Target, a BolA family transcriptional regulator from a Pseudomonadota bacterium: MSNAEGAMTIEDQIKQAIESQVPDSTAEVGGDGRHFEIQVVSPVFEGKRTLEKQRIVYAALSELMAGSNAPVHAIARLDTLVPE

Starting design, a 94-residue minibinder: NNLEKVAKATGRKFTKEEIEILRDLQDFMKSQVRKARRAAAGSPDGPREYFREAMRGYDRNMVKAVREDMGVSEKEARAIVRELYKVVLRELSQ

In silico complex, binder last:
Amino acid sequence: MSNAEGAMTIEDQIKQAIESQVPDSTAEVGGDGRHFEIQVVSPVFEGKRTLEKQRIVYAALSELMAGSNAPVHAIARLDTLVPE
Amino acid sequence: NNLEKVAKATGRKFTKEEIEILRDLQDFMKSQVRKARRAAAGSPDGPREYFREAMRGYDRNMVKAVREDMGVSEKEARAIVRELYKVVLRELSQ
């Protein structure tokens, strides 16, 4: 992150949290700054139930969704994909 | 108990595998409800509105999980998720 920006966007924080905690993952984050749309690609999702895959991502976002007035309010869409 | 209540309310008989999925979902729901209540406590919009909005995103993703993991229709998945929420919220209020 360059010194010129001072702070990461919430979307960047979501991407970083997921990519640092979900093995070999790439996260794409969009939305309106309050309701986020997230796609995560990782080999960790292979062979897992959809709920298990979602729980992996939600665990990575736990701190961003915790506490009073948490910066991540809602995840409007969550897609969990295995690499091609 | 809770899953028996959901089965009765939805008119379904869950298989052993479906019960495992729903147990995982119930645990996940409890965790997220507790987090949403804590996050809502200091909300300038008021706790009720914050909680409702946070849980709305949840409903969509949980419905997808039920639909895909249990192989049911979206209508059936919404019914299952709704009934599970009722029993979870009742339990957490006690």

The site centres on a helical stretch of the target bearing Thr50, Leu51, Gln54, Arg55 and Tyr58, with Arg49 just before it. Beside it lie His73 to Asp79, running from a loop into a strand, and Arg34 and His35. The binder meets this surface mainly with its second and third helices. Every structure and every effect on binding described here is computed by a predictive model, not measured.

Each step modifies the reference, the best design so far, and is compared with it. Residues belong to the binder unless marked as the target's.

The first step combines Asp24→Arg, Gln32→Lys, Glu53→Lys and Asp69→Tyr, and predicted affinity is far lower. The variant cannot be placed reliably, so only the old contacts offer clues. Asp24 lies by target Arg55 and Glu53 pairs with target Arg34, so positive charges here probably meet repulsion. Tyrosine also replaces a carboxylate that hydrogen-bonds to the backbone of target Thr50 and Leu51.

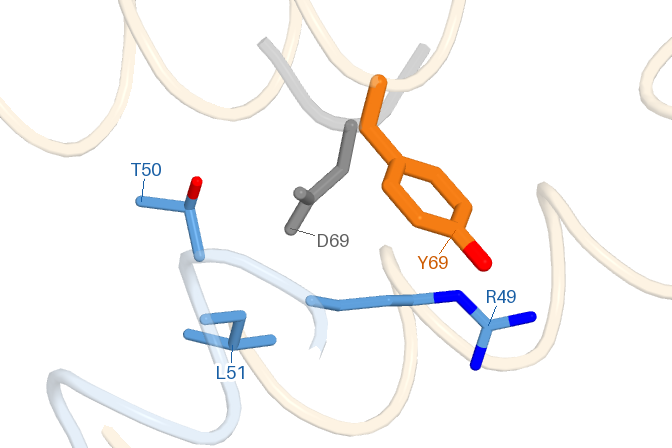
Asp69→Tyr, overlaid on the earlier pose near target Arg49, Thr50 and Leu51, with the old side chain gray, the new one orange and target residues blue. The close-ups each come from a single predicted structure, whose polar contacts are dashed; the text counts only contacts that most of the models share.

With Glu17→Trp and Met62→His, the design underperforms in silico. Glu17 forms a salt bridge with target Arg49, whereas tryptophan finds no stable partner. Position 62 only grazes target Gln54 in either form, making the lost ion pair the likelier cause.

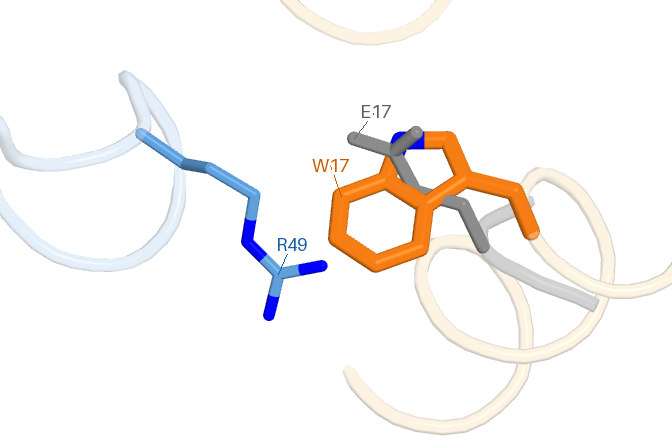
Glu17→Trp beside target Arg49.

Phe28→Val with Glu53→Asp gives a better predicted binder. Valine gives up contact with target Leu51 but still rests against target Arg55 and Tyr58. The shorter acid at 53 loses its salt bridge to target Arg34, yet hydrogen-bonds to and lies against target His35 and His73. Shorter side chains may let the helices seat more closely, though the effects cannot be separated. This variant becomes the reference.

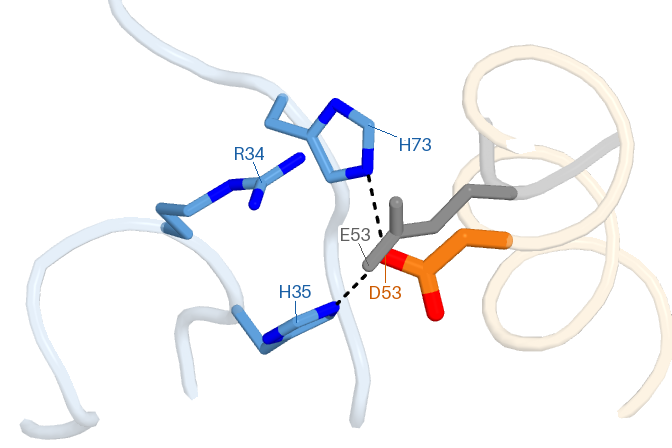
Glu53→Asp with target Arg34, His35 and His73.

Glu20→Pro, Ala54→Arg, Arg60→Met and Lys64→Arg are together predicted to be tolerated, with no clear change. Arg54 reaches the backbone of target Met65 and His73, while Arg64 bonds to the backbone of target Leu78 and pairs with target Asp79. Positions 20 and 60 have little contact to lose. Proline's cost to a helix may offset the new bonds, and the reference stands.

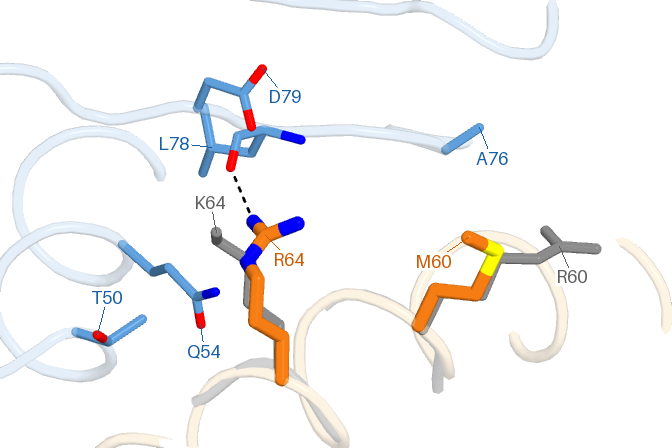
Lys64→Arg and Arg60→Met near target Thr50, Gln54, Ala76, Leu78 and Asp79.

A much poorer predicted binder results from Glu20→Gly, Val28→Arg, Gln32→Met and Asp69→Thr. Threonine retains a hydrogen bond to the backbone of target Leu51 but loses aspartate's bonds to target Thr50, and Ala65 also leaves that residue. Arg28 bonds to target Gln54 and the Leu51 backbone, but brings positive charge to a position that adjoins target Arg55. Either could outweigh Met32's new contact with target Tyr58.

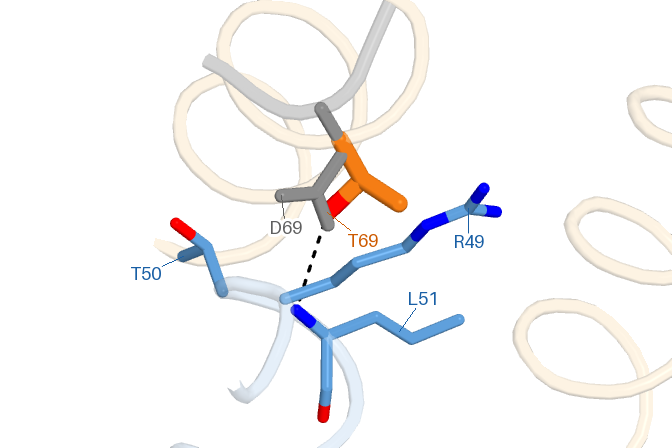
Asp69→Thr against target Arg49, Thr50 and Leu51.

Predicted affinity is lower after Asp53→Gly, Tyr58→His, Lys64→Arg and Glu68→Asn. Glycine cannot make the hydrogen bonds to target His35 and His73, and His58 keeps contact with target Ile75 but not Met65. Asn68 still bonds to target Thr50, and Arg64 has already appeared in a tolerated set, so suspicion falls on positions 53 and 58.

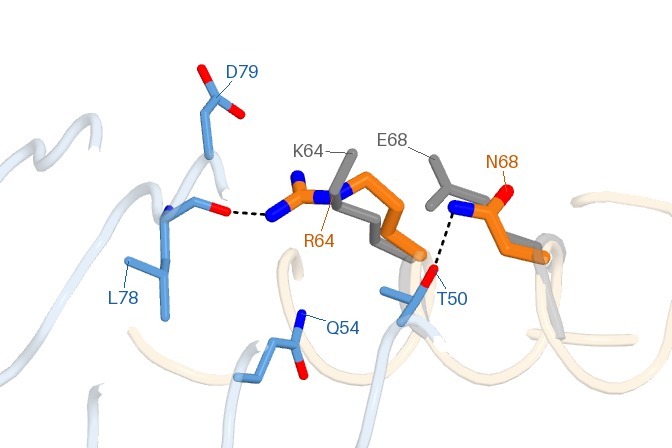
Lys64→Arg and Glu68→Asn near target Thr50, Gln54, Leu78 and Asp79.

The combination of Gly57→Met, Asn61→Leu, Glu68→Ser and Asp69→Trp is predicted to be severely damaging. No dependable bound arrangement emerges. In the reference, Asn61 hydrogen-bonds to the backbone of target Ile75 and Leu78, while Glu68 and Asp69 hold target Thr50. Swapping such polar anchors for hydrophobic bulk would plausibly leave backbone groups without partners.

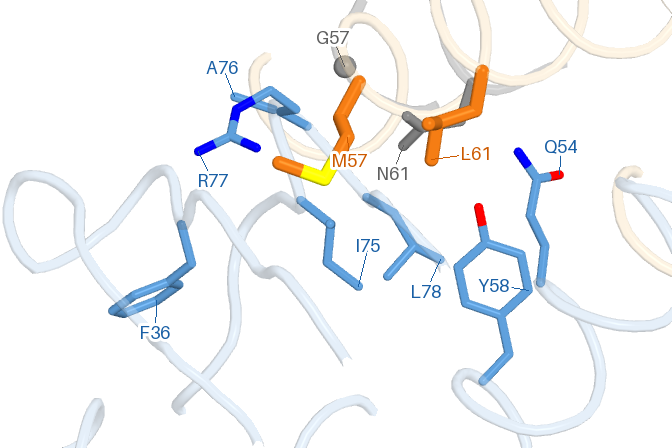
Asn61→Leu and Gly57→Met, overlaid on the earlier pose near target Gln54, Tyr58 and Ile75 to Leu78.

Asp24→Glu and Gly57→Ala leave predicted affinity essentially unchanged. The longer acid loses the salt bridge to target Arg55 and only brushes it and target Leu51. Alanine, generally a better helix former than glycine, sits lightly against target Ala74 to Ala76. Neither is adopted at this step.

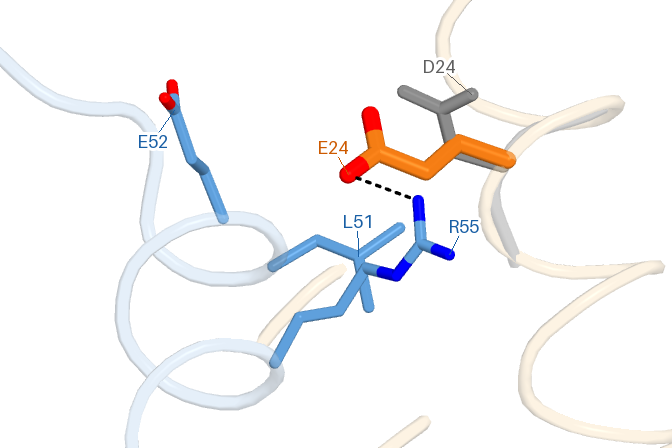
Asp24→Glu near target Leu51, Glu52 and Arg55.

When Asp24→Glu and Gly57→Ala are joined by Val28→Ala and Ser31→Glu, the design outperforms the reference in silico. Glu31 forms a salt bridge with target Arg55 where serine had no lasting contact. Glu24 now pairs with that arginine too, despite approaching target Glu52, and Ala28 rests against the arginine between them. Elsewhere, Glu20 pairs with target Arg49 and Gln32 meets target Tyr58. Since the first two substitutions were neutral by themselves, the gain appears to need position 28, 31 or both. All four are carried forward.

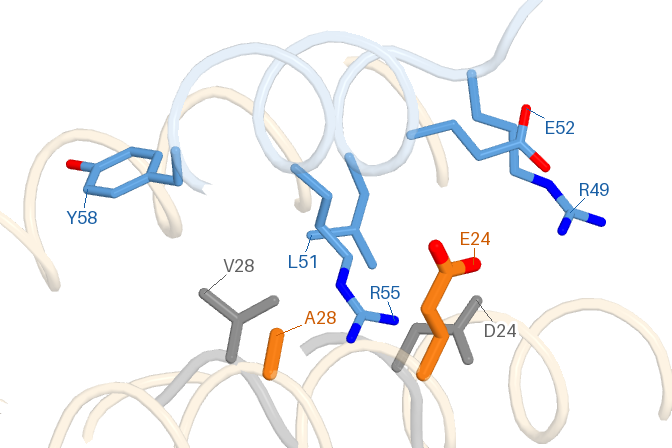
Asp24→Glu and Val28→Ala with target Leu51, Glu52, Arg55 and Tyr58.

Ala28→Phe with Lys35→Ile makes a poorer predicted binder. The ring spreads over target Leu51, Arg55 and Tyr58, and Ile35 exchanges a hydrogen bond to target Ser62 for contact with target Met65. Meanwhile, Met62 slips from target Gln54 and Lys64 from the target Leu78 backbone. The added bulk may shift the helices, so broader contact need not mean better fit.

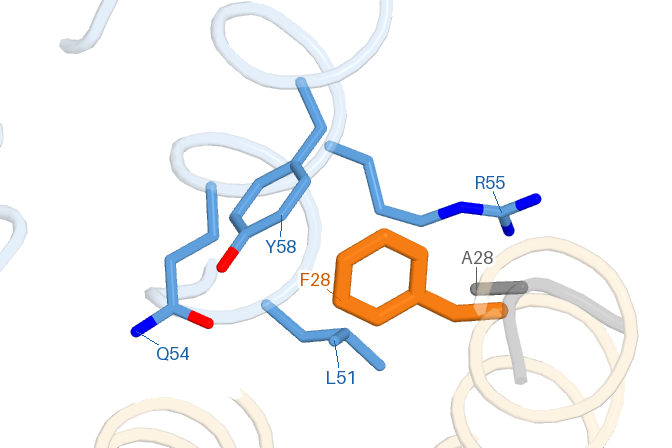
Ala28→Phe against target Leu51, Gln54, Arg55 and Tyr58.

Predicted affinity is much lower with Ile21→Lys, Arg38→Val, Ala39→Tyr and Met62→Glu. Lys21 places a positive charge against target Arg49, and Glu20 loses its salt bridge there. Tyr39 touches target Ala70 and His73, but the backbone-to-backbone bond between position 39 and target Asn69 is gone, and Glu62 leaves target Gln54. Repulsion and a displaced second helix are both plausible causes.

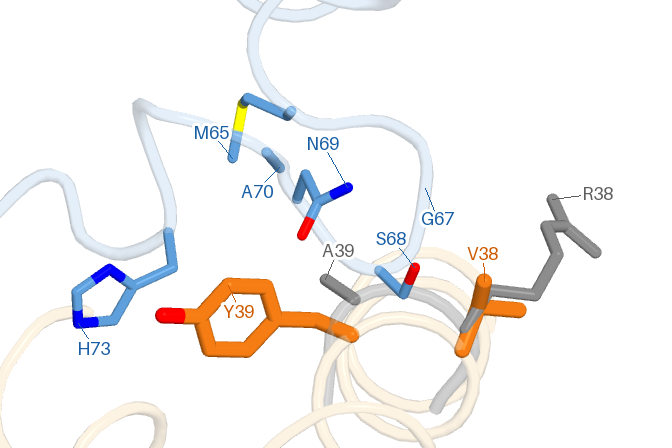
Ala39→Tyr and Arg38→Val beside target Met65, Gly67 to Ala70, and His73.

The design carrying Pro44→Ala, Asp53→Glu, Ala65→Trp and Glu68→Ile underperforms by a wide margin in silico. Tryptophan extends alanine's contact with target Thr50 and Leu51 to target Gln54 and Tyr58, but Asn61, Met62 and Lys64 each lose an interaction, as though the ring props the helix away. Ile68 cannot hydrogen-bond to target Thr50, and Glu53 trades its histidine bonds for target Arg34.

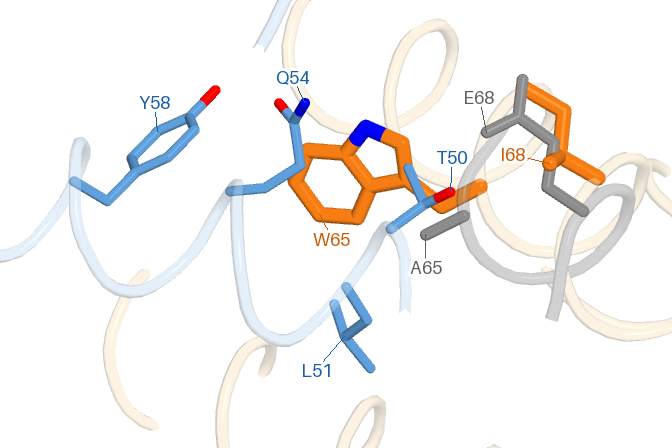
Ala65→Trp and Glu68→Ile near target Thr50, Leu51, Gln54 and Tyr58.

Lys35→Ile, Arg38→Ser, Met62→Ala and Val87→Glu are jointly predicted to be advantageous. Isoleucine lies across target Ser62, Met65 and Ala66, a largely nonpolar patch suited to a branched hydrocarbon. Ser38 hydrogen-bonds to the backbone of target Gly67, which arginine only skimmed. Ala62 loosens its contact with target Gln54, and position 87 stays off the interface. Ile35's presence here suggests that Phe28 was the liability in their earlier pairing. The set becomes the new reference.

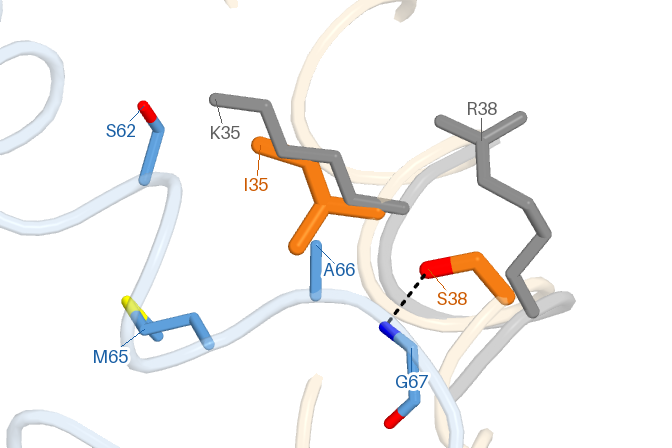
Lys35→Ile and Arg38→Ser with target Ser62, Met65, Ala66 and Gly67.

Ala28→Val, Glu31→Lys, Tyr50→Trp and Lys64→Arg yield a far poorer predicted binder. Reversing the charge at 31 turns a salt bridge with target Arg55 into a close approach of like charges, the most evident fault. Arg64 keeps the bond to the target Leu78 backbone but loses target Asp79. Trp50 lies on target His73 as tyrosine did.

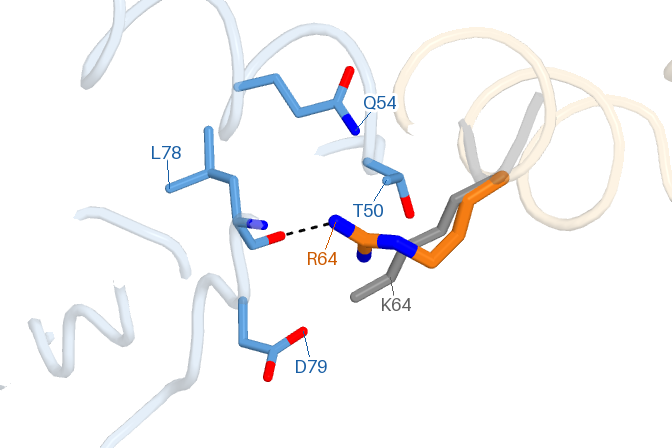
Lys64→Arg near target Thr50, Gln54, Leu78 and Asp79.

After Ile21→Leu, Ala28→Glu, Ala54→Phe and Tyr58→Leu, predicted affinity is lower. Several new contacts look attractive: Glu28 pairs with target Arg55, Leu21 reaches target Leu51, and Phe54 meets target Met65. However, Leu58 scarcely reaches target Tyr58, Glu20 parts from target Arg49, and Ile35 leaves target Ala66. The new contacts seem to come at the expense of established ones.

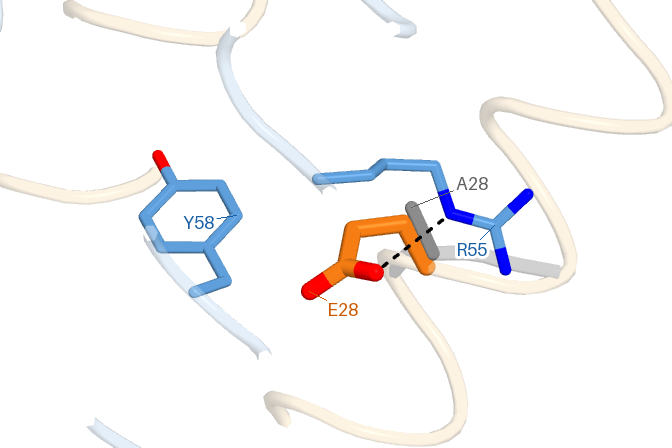
Ala28→Glu beside target Arg55 and Tyr58.

Glu17→Leu, Glu20→Arg, Leu25→Phe and Gln32→Ile are predicted to be damaging as a group. Phe25 and Ile32 keep their predecessors' partners, target Leu51 and Tyr58. Positions 17 and 20, however, no longer pair with target Arg49, and Glu24 disengages from target Arg55. Lost charge complementarity is the simplest reading.

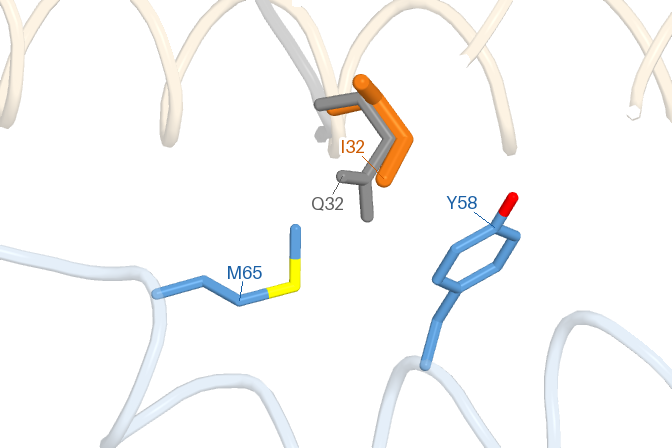
Gln32→Ile near target Tyr58 and Met65.

With Ile35→Phe, Asp45→Ile, Asp53→Arg and Asn61→Asp, the design greatly underperforms in silico. Phe35 covers the same patch as isoleucine, but Ile45 abandons target Arg34, and Arg53 abandons target His35 and His73. Asp61 loses the bonds to the backbone of target Ile75 and Leu78. Although it matches asparagine in shape, aspartate has no amide hydrogen to donate, which probably matters here.

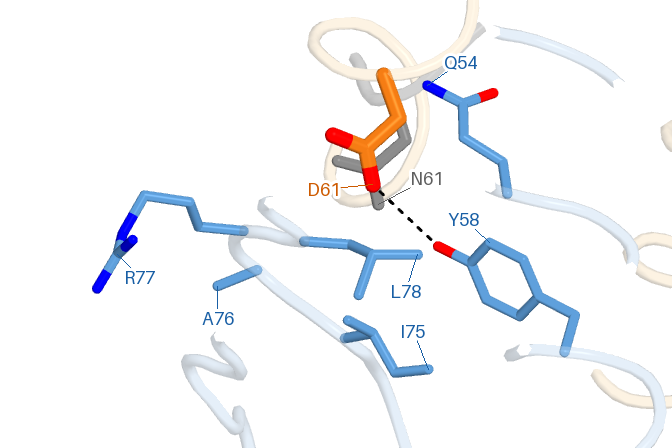
Asn61→Asp with target Gln54, Tyr58 and Ile75 to Leu78.

Shortening two acids, Glu24→Asp and Glu31→Asp, is predicted to be tolerated, with no clear gain. Asp31 preserves the salt bridge to target Arg55, while Asp24 retains only a hydrogen bond to it through its own backbone. Side-chain length seems to matter little here while the charge remains. The reference keeps its glutamates.

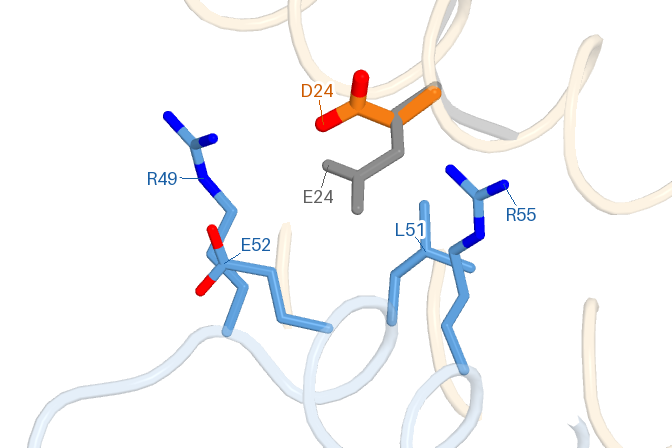
Glu24→Asp near target Arg49, Leu51, Glu52 and Arg55.

Ala28→Arg and Asn61→Trp are predicted to be strongly damaging. Tryptophan contacts target Gln54, Tyr58, Ile75 and Leu78, but forfeits the hydrogen bonds to target Tyr58 and the Leu78 backbone. Arg28 bonds to target Gln54 while Glu24 loses target Arg55, perhaps because the new cation disturbs that pairing. Either substitution could account for the decline.

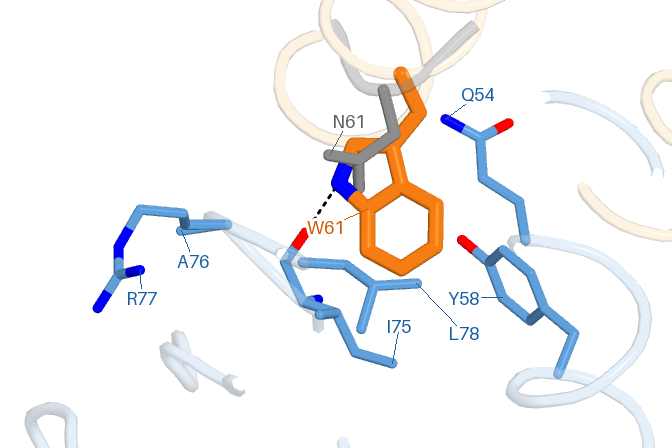
Asn61→Trp among target Gln54, Tyr58 and Ile75 to Leu78.

The best design overall is the reference established in the thirteenth step: NNLEKVAKATGRKFTKEEIEILRELQDAMKEQVRIARSAAAGSPDGPREYFRDAMRAYDRNAVKAVREDMGVSEKEARAIVRELYKEVLRELSQ

It carries Asp24→Glu, Phe28→Ala, Ser31→Glu, Lys35→Ile, Arg38→Ser, Glu53→Asp, Gly57→Ala, Met62→Ala and Val87→Glu. It is a far better predicted binder than the starting design, and its interface is modelled with confidence.

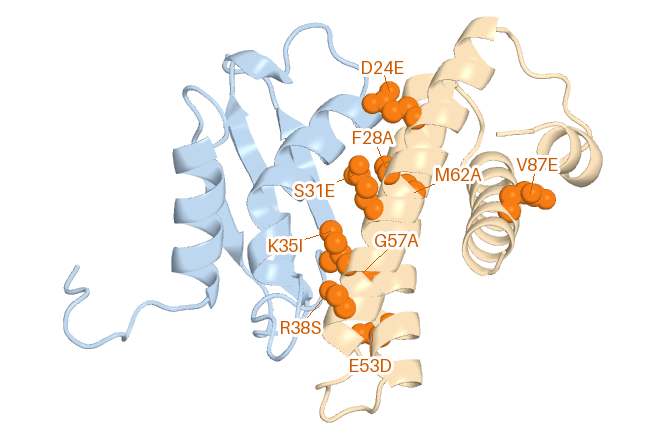
The final complex, with the target pale blue, the binder pale orange and side chains that differ from the start as orange spheres.

Because substitutions were made in groups, the preferences of individual positions remain inferences. The predictions favor acids facing the target's arginines: positions 17 and 20 for Arg49, 24 and 31 for Arg55, and 45 for Arg34. They also favor compact polar anchors, namely Asp53 at the target's histidines, Asn61 at the backbone of target Ile75 and Leu78, and Glu68 and Asp69 at target Thr50, supported by Lys64 at target Asp79.

Among the remaining contacts, the predictions favor alanine at 28 and 65, isoleucine at 35 against target Met65 and its neighbors, and serine at 38 for the target Gly67 backbone. Ile21, Leu25, Tyr50 and Tyr58 are retained against target Arg49, Leu51, His73 and Tyr58, respectively. The features to avoid, as modelled, are positive charge near the target's arginines, large side chains at 28 or 65, and the exchange of a backbone-binding polar group for hydrophobic bulk.